# Mutating a nanobody against a Natrialbaceae protein

The target is a halobacterial output domain-containing protein from Natrialbaceae.

Target sequence: MNTEHLEYEWSETPPSIAIIEAIASLENCPSTELGPTHGIVLSDTIDPEALDRLVTTGESVSVAFSVGEYDVKLTEKMLLVRDT

Starting nanobody, numbered sequentially rather than by an antibody scheme: EVQLVESGGGLVQPGGSLTLSCAASGFTFSIKFMAWYRQAPGKKRELVAGITTYGVIVYADSVKGRFTISRDNAKNSVYLQMNSLRAEDTAVYYCAAARKDLPVSSDDVDYWGQGTLVTVSS

Folding the sequences together gives this model.
């Protein structure tokens, strides 16, 4: 199983944090090691603060992108992370 | 400066399809995000879909599954394929470009096109 489907309240958990924690879970490592050990750095792909503001401002949008070997999709209340 | 040229608007029946095109010209090397916004009479201009030069895609939930944004980075162009059109999709559609990765609001957009009218009507 290479996919995480997680439900969130974005006002409680920033999307950028949720993404990092989901990928760390799939890599079976602490989130602090994603960059140094696995070369997975969210800020290389997307501005985490801009992402968090876009998703949490009450707008009903979906965001999709890839980071490392993972496809990430955010919706109003869900995060999907899939290993490609 | 940057100029945005839109095309593809028109009159279409409900359930129909249209493709909008936007080409950016000028000093485009700093553009990181291109998008389509729309504005119906009496309403605020709203994001429809956006895409960065490196593949981050955003859709408004109201159009997800019906509209598809794509880009041609070599031509600094974006396209909006609009399928299953509904009366509520009637609006002036604006191409937008920003130097910022993901503009949070329309105030962060650096360049706007002139707009192209899409009318969905029987």
């Amino acid at each position: 199983m290479n996919t995480e489907h997680l439900e969130y309240e974005w006002s409680e958990t920033p999307p950028s944090i949720a993404i990092i924690e989901a990928i760390a879970s799939l890599e079976n490592c602490p989130s602090t090691e994603l960059g140094p050990t696995h070369g997975i750095v969210l800020s290389d792909t997307i501005d985490p603060e801009a992402l968090d503001r876009l998703v949490t401002t009450g707008e009903s949008v979906s965001v999709a992108f890839s980071v490392g070997e993972y496809d990430v999709k955010l919706t109003e209340k869900m995060l999907l992370v899939r290993d490609t | 400066e940057v100029q945005l040229v839109e095309s593809g608007g028109g009159l279409v029946q409900p359930g129909g399809s249209l493709t909008l095109s936007c080409a950016a010209s000028g000093f485009t090397f700093s553009i990181k995000f291109m998008a389509w916004y729309r504005q119906a009479p009496g309403k605020k201009r709203e994001l429809v879909a956006g895409i960065t030069t490196y593949g981050v895609i955003v859709y408004a939930d109201s159009v997800k599954g019906r509209f598809t944004i794509s880009r041609d980075n070599a031509k600094n162009s974006v396209y909006l394929q609009m399928n299953s059109l509904r009366a509520e999709d009637t609006a002036v559609y604006y191409c937008a470009a920003a130097r910022k990765d993901l503009p949070v609001s329309s105030d962060d957009v650096d360049y706007w096109g002139q707009g192209t009218l899409v009318t969905v009507s029987s």

All structures and binding effects here are computed predictions, not laboratory measurements.

## Candidate 1

Binder L102, in CDR3, rests against target I46, A50 and L51. What does L102M do?

Prediction: The mutation is computed to be unfavorable, so the starting nanobody remains the working design. Methionine keeps only the A50 contact, suggesting that branched leucine fits this hydrophobic patch better.

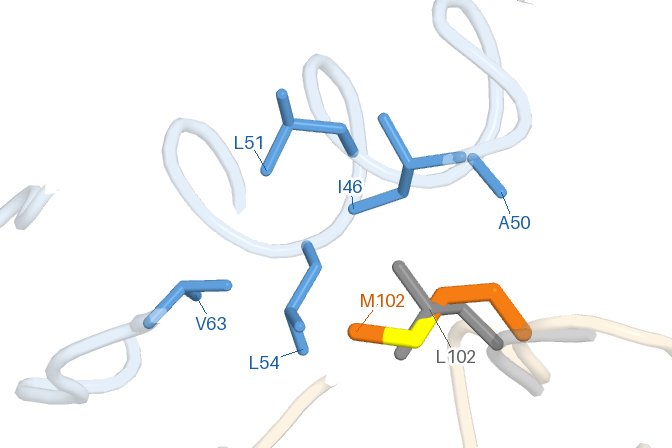
L102M, with the old side chain gray, the new one orange, and target I46, A50, L51, L54 and V63 blue. Only one of the repeated predictions is pictured each time, with dashes for its possible hydrogen bonds; a bond that most other predictions lack is treated as absent in the text.

## Candidate 2

In the binder's CDR2, V56 touches target I46 and F65, while Y59 hydrogen-bonds backbone to backbone with target S62. How does V56R with Y59G fare?

Prediction: The pair is predicted to impair binding severely and is dropped. No reliable binding arrangement emerges. Charge among hydrophobic residues, a glycine-loosened backbone, or both could be responsible.

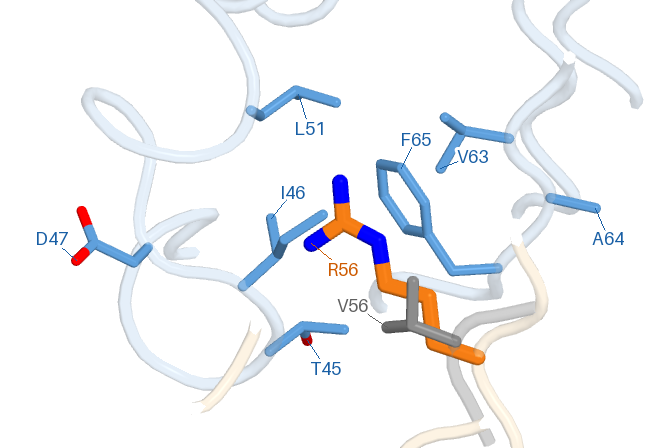
V56R overlaid on the earlier design's pose, near target I46 and F65.

## Candidate 3

Binder K100, in CDR3, sits near target R53, another positive charge. What follows from K100W?

Prediction: It is computed to be strongly unfavorable, and lysine stays. The complex cannot be modelled confidently. Tryptophan's bulk may cost more than removing the repulsion gains.

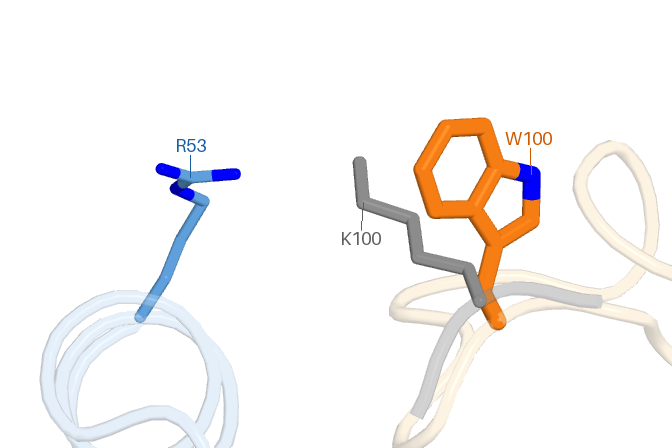
K100W beside target R53.

## Candidate 4

Binder V58, in CDR2, contacts target L54, V61 and V63; V104, in CDR3, meets target R53. What about V58M with V104L?

Prediction: This candidate is predicted to impair binding and is set aside. Both positions keep their partners and L104 adds target L54, but binder framework residue D61 loses contact with target V61. The longer side chains may shift the fit.

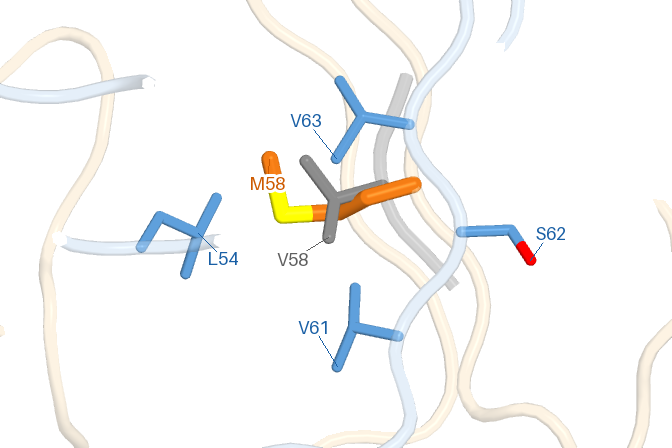
V58M near target L54, V61 and V63.

## Candidate 5

Binder I57, in CDR2, pairs its backbone with target A64, and binder V104 leans on target R53. What do I57M and V104S do?

Prediction: Computed binding is about unchanged, and neither is kept. The backbone pairing survives, plausibly because it needs no particular side chain. S104 has no lasting contact, and binder K64 loses its hydrogen bond to target S62.

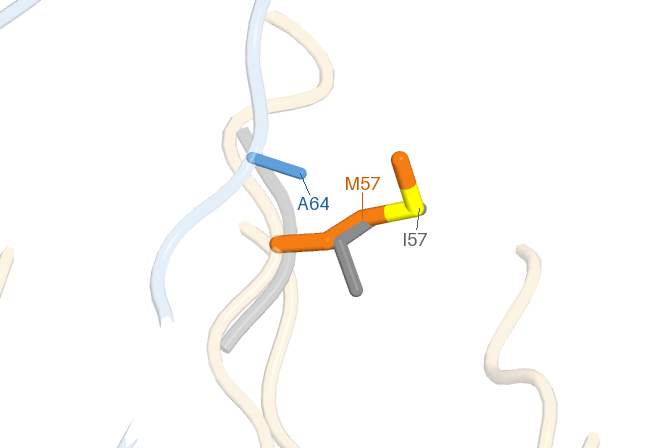
I57M beside target A64.

## Candidate 6

Binder Y54, in CDR2, lies against target T45, and binder V58 against target L54, V61 and V63. How does Y54F with V58I compare?

Prediction: The pair is predicted to improve binding and enters the working design. F54 only grazes target D44 and T45, while I58 keeps valine's partners. Isoleucine may fill that hydrophobic patch more fully, though neither mutation is tested alone.

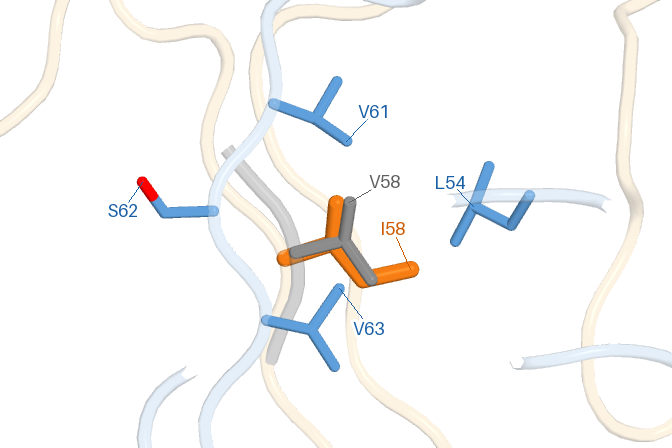
V58I near target L54, V61 and V63.

## Candidate 7

Binder F54 brushes target D44 and T45; binder V56 meets target I46 and F65. What happens with F54K and V56Y?

Prediction: The combination is computed to be highly unfavorable and is discarded. Its placement on the target is uncertain. Tyrosine may overcrowd valine's site, but lysine could also contribute.

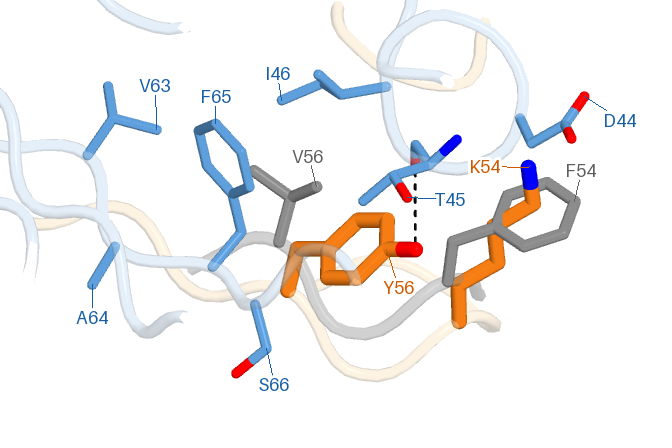
V56Y and F54K near target D44, T45, I46 and F65.

## Candidate 8

Binder Y59 pairs with target S62's backbone, while D101, in CDR3, skims target T45, I46 and D47. What comes of Y59F with D101E?

Prediction: The effect is computed to be roughly neutral, so the working design stands. F59 keeps the pairing and also presses against S62, and E101 remains peripheral. Binder I58 loses target V63, perhaps offsetting the added contact.

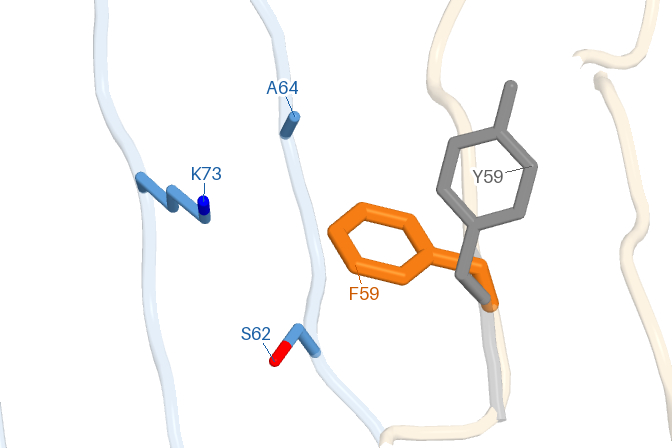
Y59F near target S62, A64 and K73.

## Candidate 9

Binder L102 now nestles among target I46, A50, L51 and L54. How does L102W fare?

Prediction: It is predicted to impair binding sharply, so leucine stays. No dependable complex emerges; the rigid double ring is probably too large for this site.

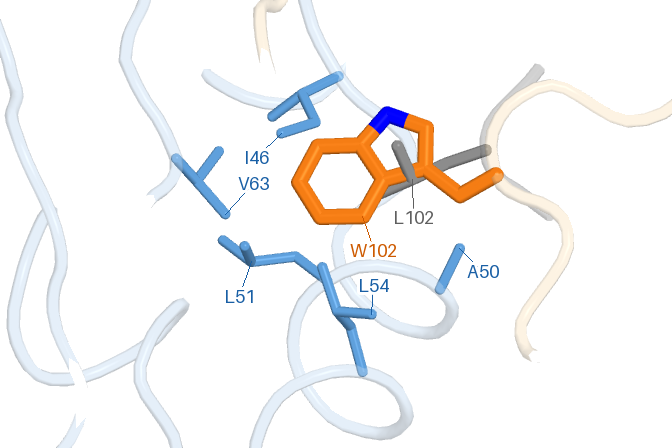
L102W near target I46, A50, L51 and L54.

## Candidate 10

Binder V56 touches target I46 and F65, and binder I57 bonds to target A64's backbone. What do V56L and I57W do?

Prediction: Together they are computed to be unfavorable and are not retained. L56 adds target V63, and W57 rests on A64 while keeping the backbone bond. These added contacts do not explain the decline.

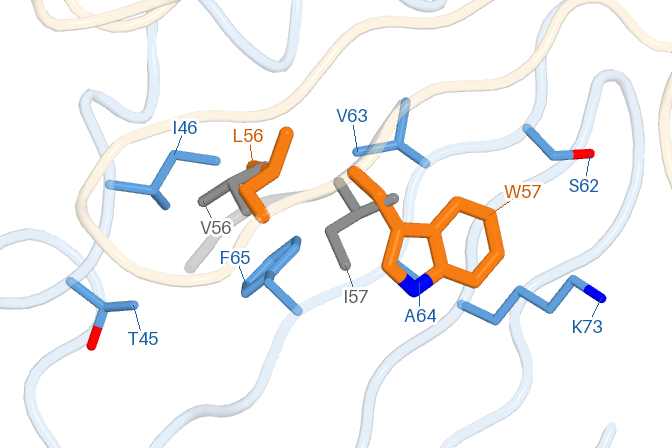
V56L and I57W near target I46, V63, A64 and F65.

## Candidate 11

Binder S106, in CDR3, has no persistent target contact. What is the effect of S106A?

Prediction: Predicted binding stays about level, and serine remains. Alanine makes no lasting contact either, which probably explains the indifference.

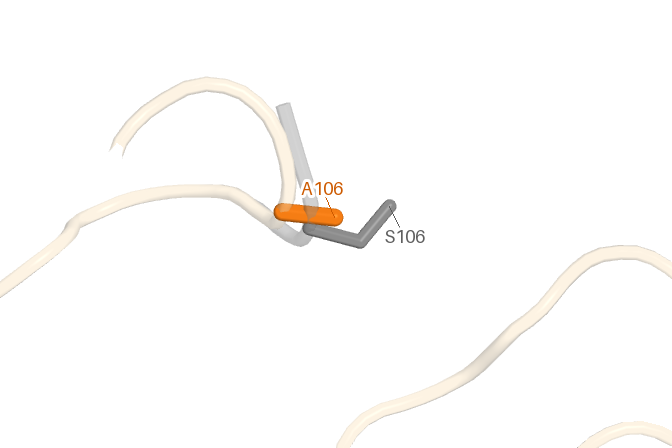
S106A, with no target residue close enough to draw.

## Candidate 12

Binder V56 adjoins target I46 and F65; binder I58 adjoins target L54, V61 and V63. What about V56Y with I58L?

Prediction: The pair is predicted to impair binding greatly and is rejected. The binder cannot be placed reliably. Sharing V56Y with candidate 7 makes tyrosine's bulk the suspect, without clearing I58L.

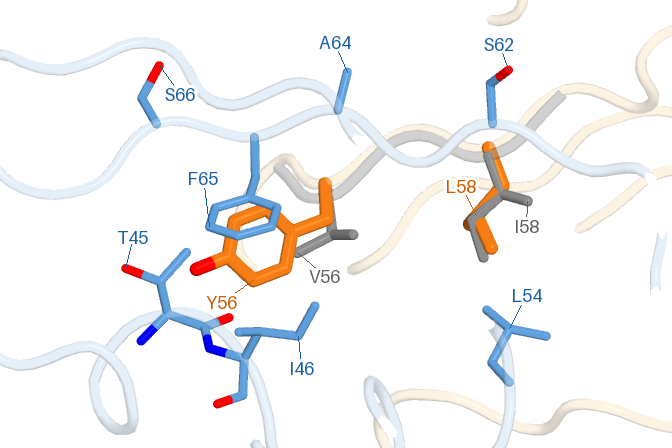
V56Y and I58L overlaid on the earlier design's pose, near target I46, L54 and F65.

## Candidate 13

Binder F54 lightly touches target D44 and T45, while binder I58 sits on target L54, V61 and V63. How do F54G and I58V compare?

Prediction: They are computed to make little difference and are not adopted. Glycine has no stable contact, and valine keeps isoleucine's partners. The ring may contribute little, although opposing effects could cancel.

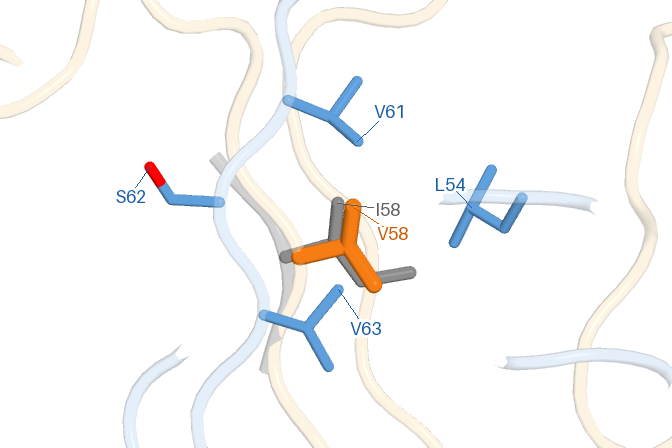
I58V near target L54, V61 and V63.

## Candidate 14

With binder I58 still against target L54, V61 and V63, what does I58H do?

Prediction: Histidine is computed to be very unfavorable, and isoleucine stays. No trustworthy bound structure results, likely because a polar ring suits these nonpolar neighbours poorly.

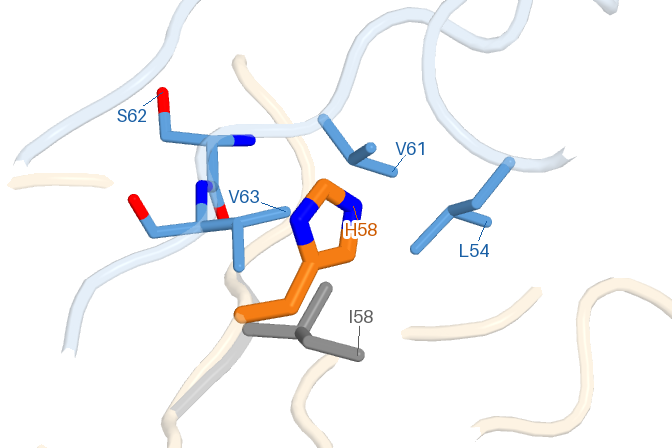
I58H overlaid on the earlier design's pose, near target L54, V61 and V63.

## Candidate 15

Binder V56 contacts target I46 and F65, and binder I57 pairs with target A64. What follows from V56L with I57L?

Prediction: Binding is predicted to stay much the same, leaving the working design unchanged. L56 trades I46 for target V63, and L57 keeps the backbone bond. Candidate 10 differs only at position 57, implicating tryptophan in that decline.

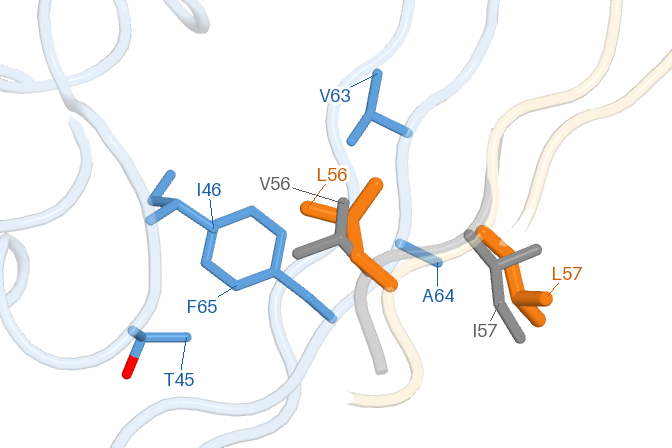
V56L and I57L near target I46, V63, A64 and F65.

## Candidate 16

Binder V56 rests on target I46 and F65. How does V56I alone fare?

Prediction: It is predicted to impair binding, so valine remains. Isoleucine touches the same residues, so the contacts offer no explanation; its extra carbon may fit awkwardly.

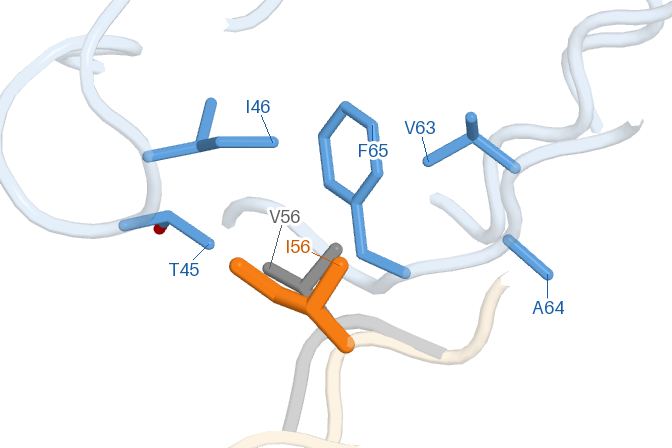
V56I near target I46 and F65.

## Candidate 17

Binder F54 grazes target D44 and T45, and binder D101 skims target T45, I46 and D47. What do F54R and D101E do?

Prediction: This candidate is computed to be favorable and becomes the working design. R54 hydrogen-bonds to the backbone of target S43, D44 and T45 and lies against T45, while E101 stays marginal. Arginine, a good donor to backbone carbonyls, offers a plausible explanation, but its effect is not isolated.

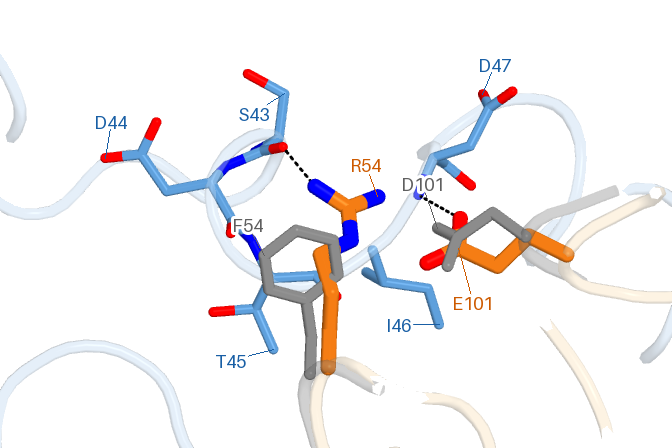
F54R and D101E near target S43, D44, T45, I46 and D47.

## Candidate 18

Binder I57 meets target A64 through a backbone hydrogen bond. What happens with I57F?

Prediction: The mutation is predicted to improve binding and is kept. The bond persists and no new partner appears, so the contacts leave this gain unexplained.

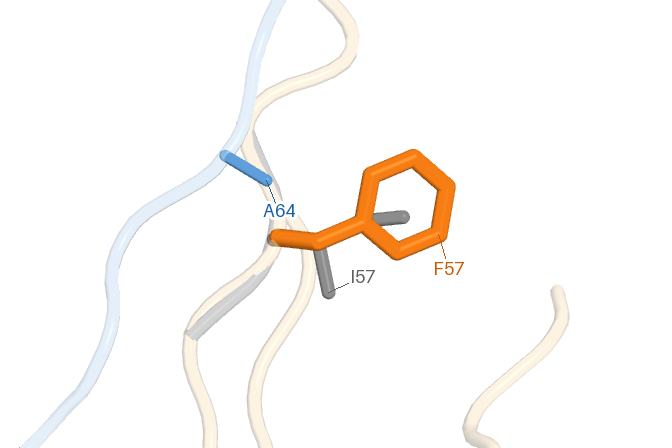
I57F beside target A64.

## The final design

Candidate 18 is the best overall, carrying Y54R, I57F, V58I and D101E relative to the start. Its interface is modelled confidently, and its predicted binding is far better than the starting nanobody's.

Final sequence: EVQLVESGGGLVQPGGSLTLSCAASGFTFSIKFMAWYRQAPGKKRELVAGITTRGVFIYADSVKGRFTISRDNAKNSVYLQMNSLRAEDTAVYYCAAARKELPVSSDDVDYWGQGTLVTVSS

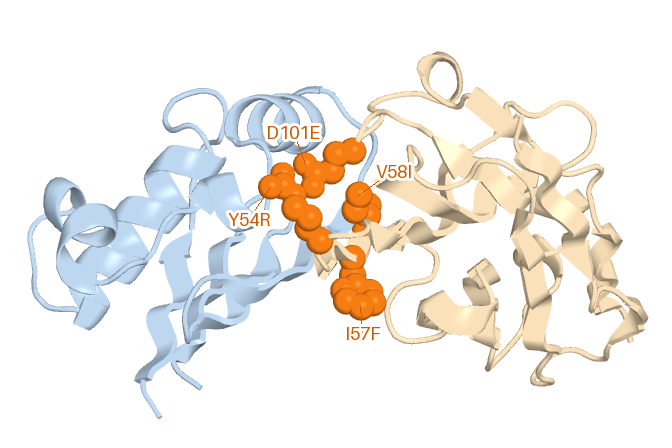
The final complex, with the target pale blue, the binder pale orange, and side chains that differ from the start as orange spheres.

## What this target wants from a binder

The predictions favor modest, branched aliphatic side chains on the target's hydrophobic surface: binder V56 on target I46 and F65, binder I58 (or valine) on target L54, V61 and V63, and binder L102 on target I46, A50 and L51.

Alongside these, binder F57, Y59 and D61 pair backbones with target A64, S62 and S60, respectively, with phenylalanine favored at 57. At binder position 54, the best design uses arginine to reach the target's S43–T45 backbone.

The predictions argue against binder tryptophan at 100 or 102, methionine at 102, histidine at 58 and isoleucine at 56. Paired mutations also cast doubt on arginine or tyrosine at 56 and tryptophan at 57. Extra contacts alone do not ensure better predicted binding, and the hydrophobic sites appear to tolerate little added bulk or polarity.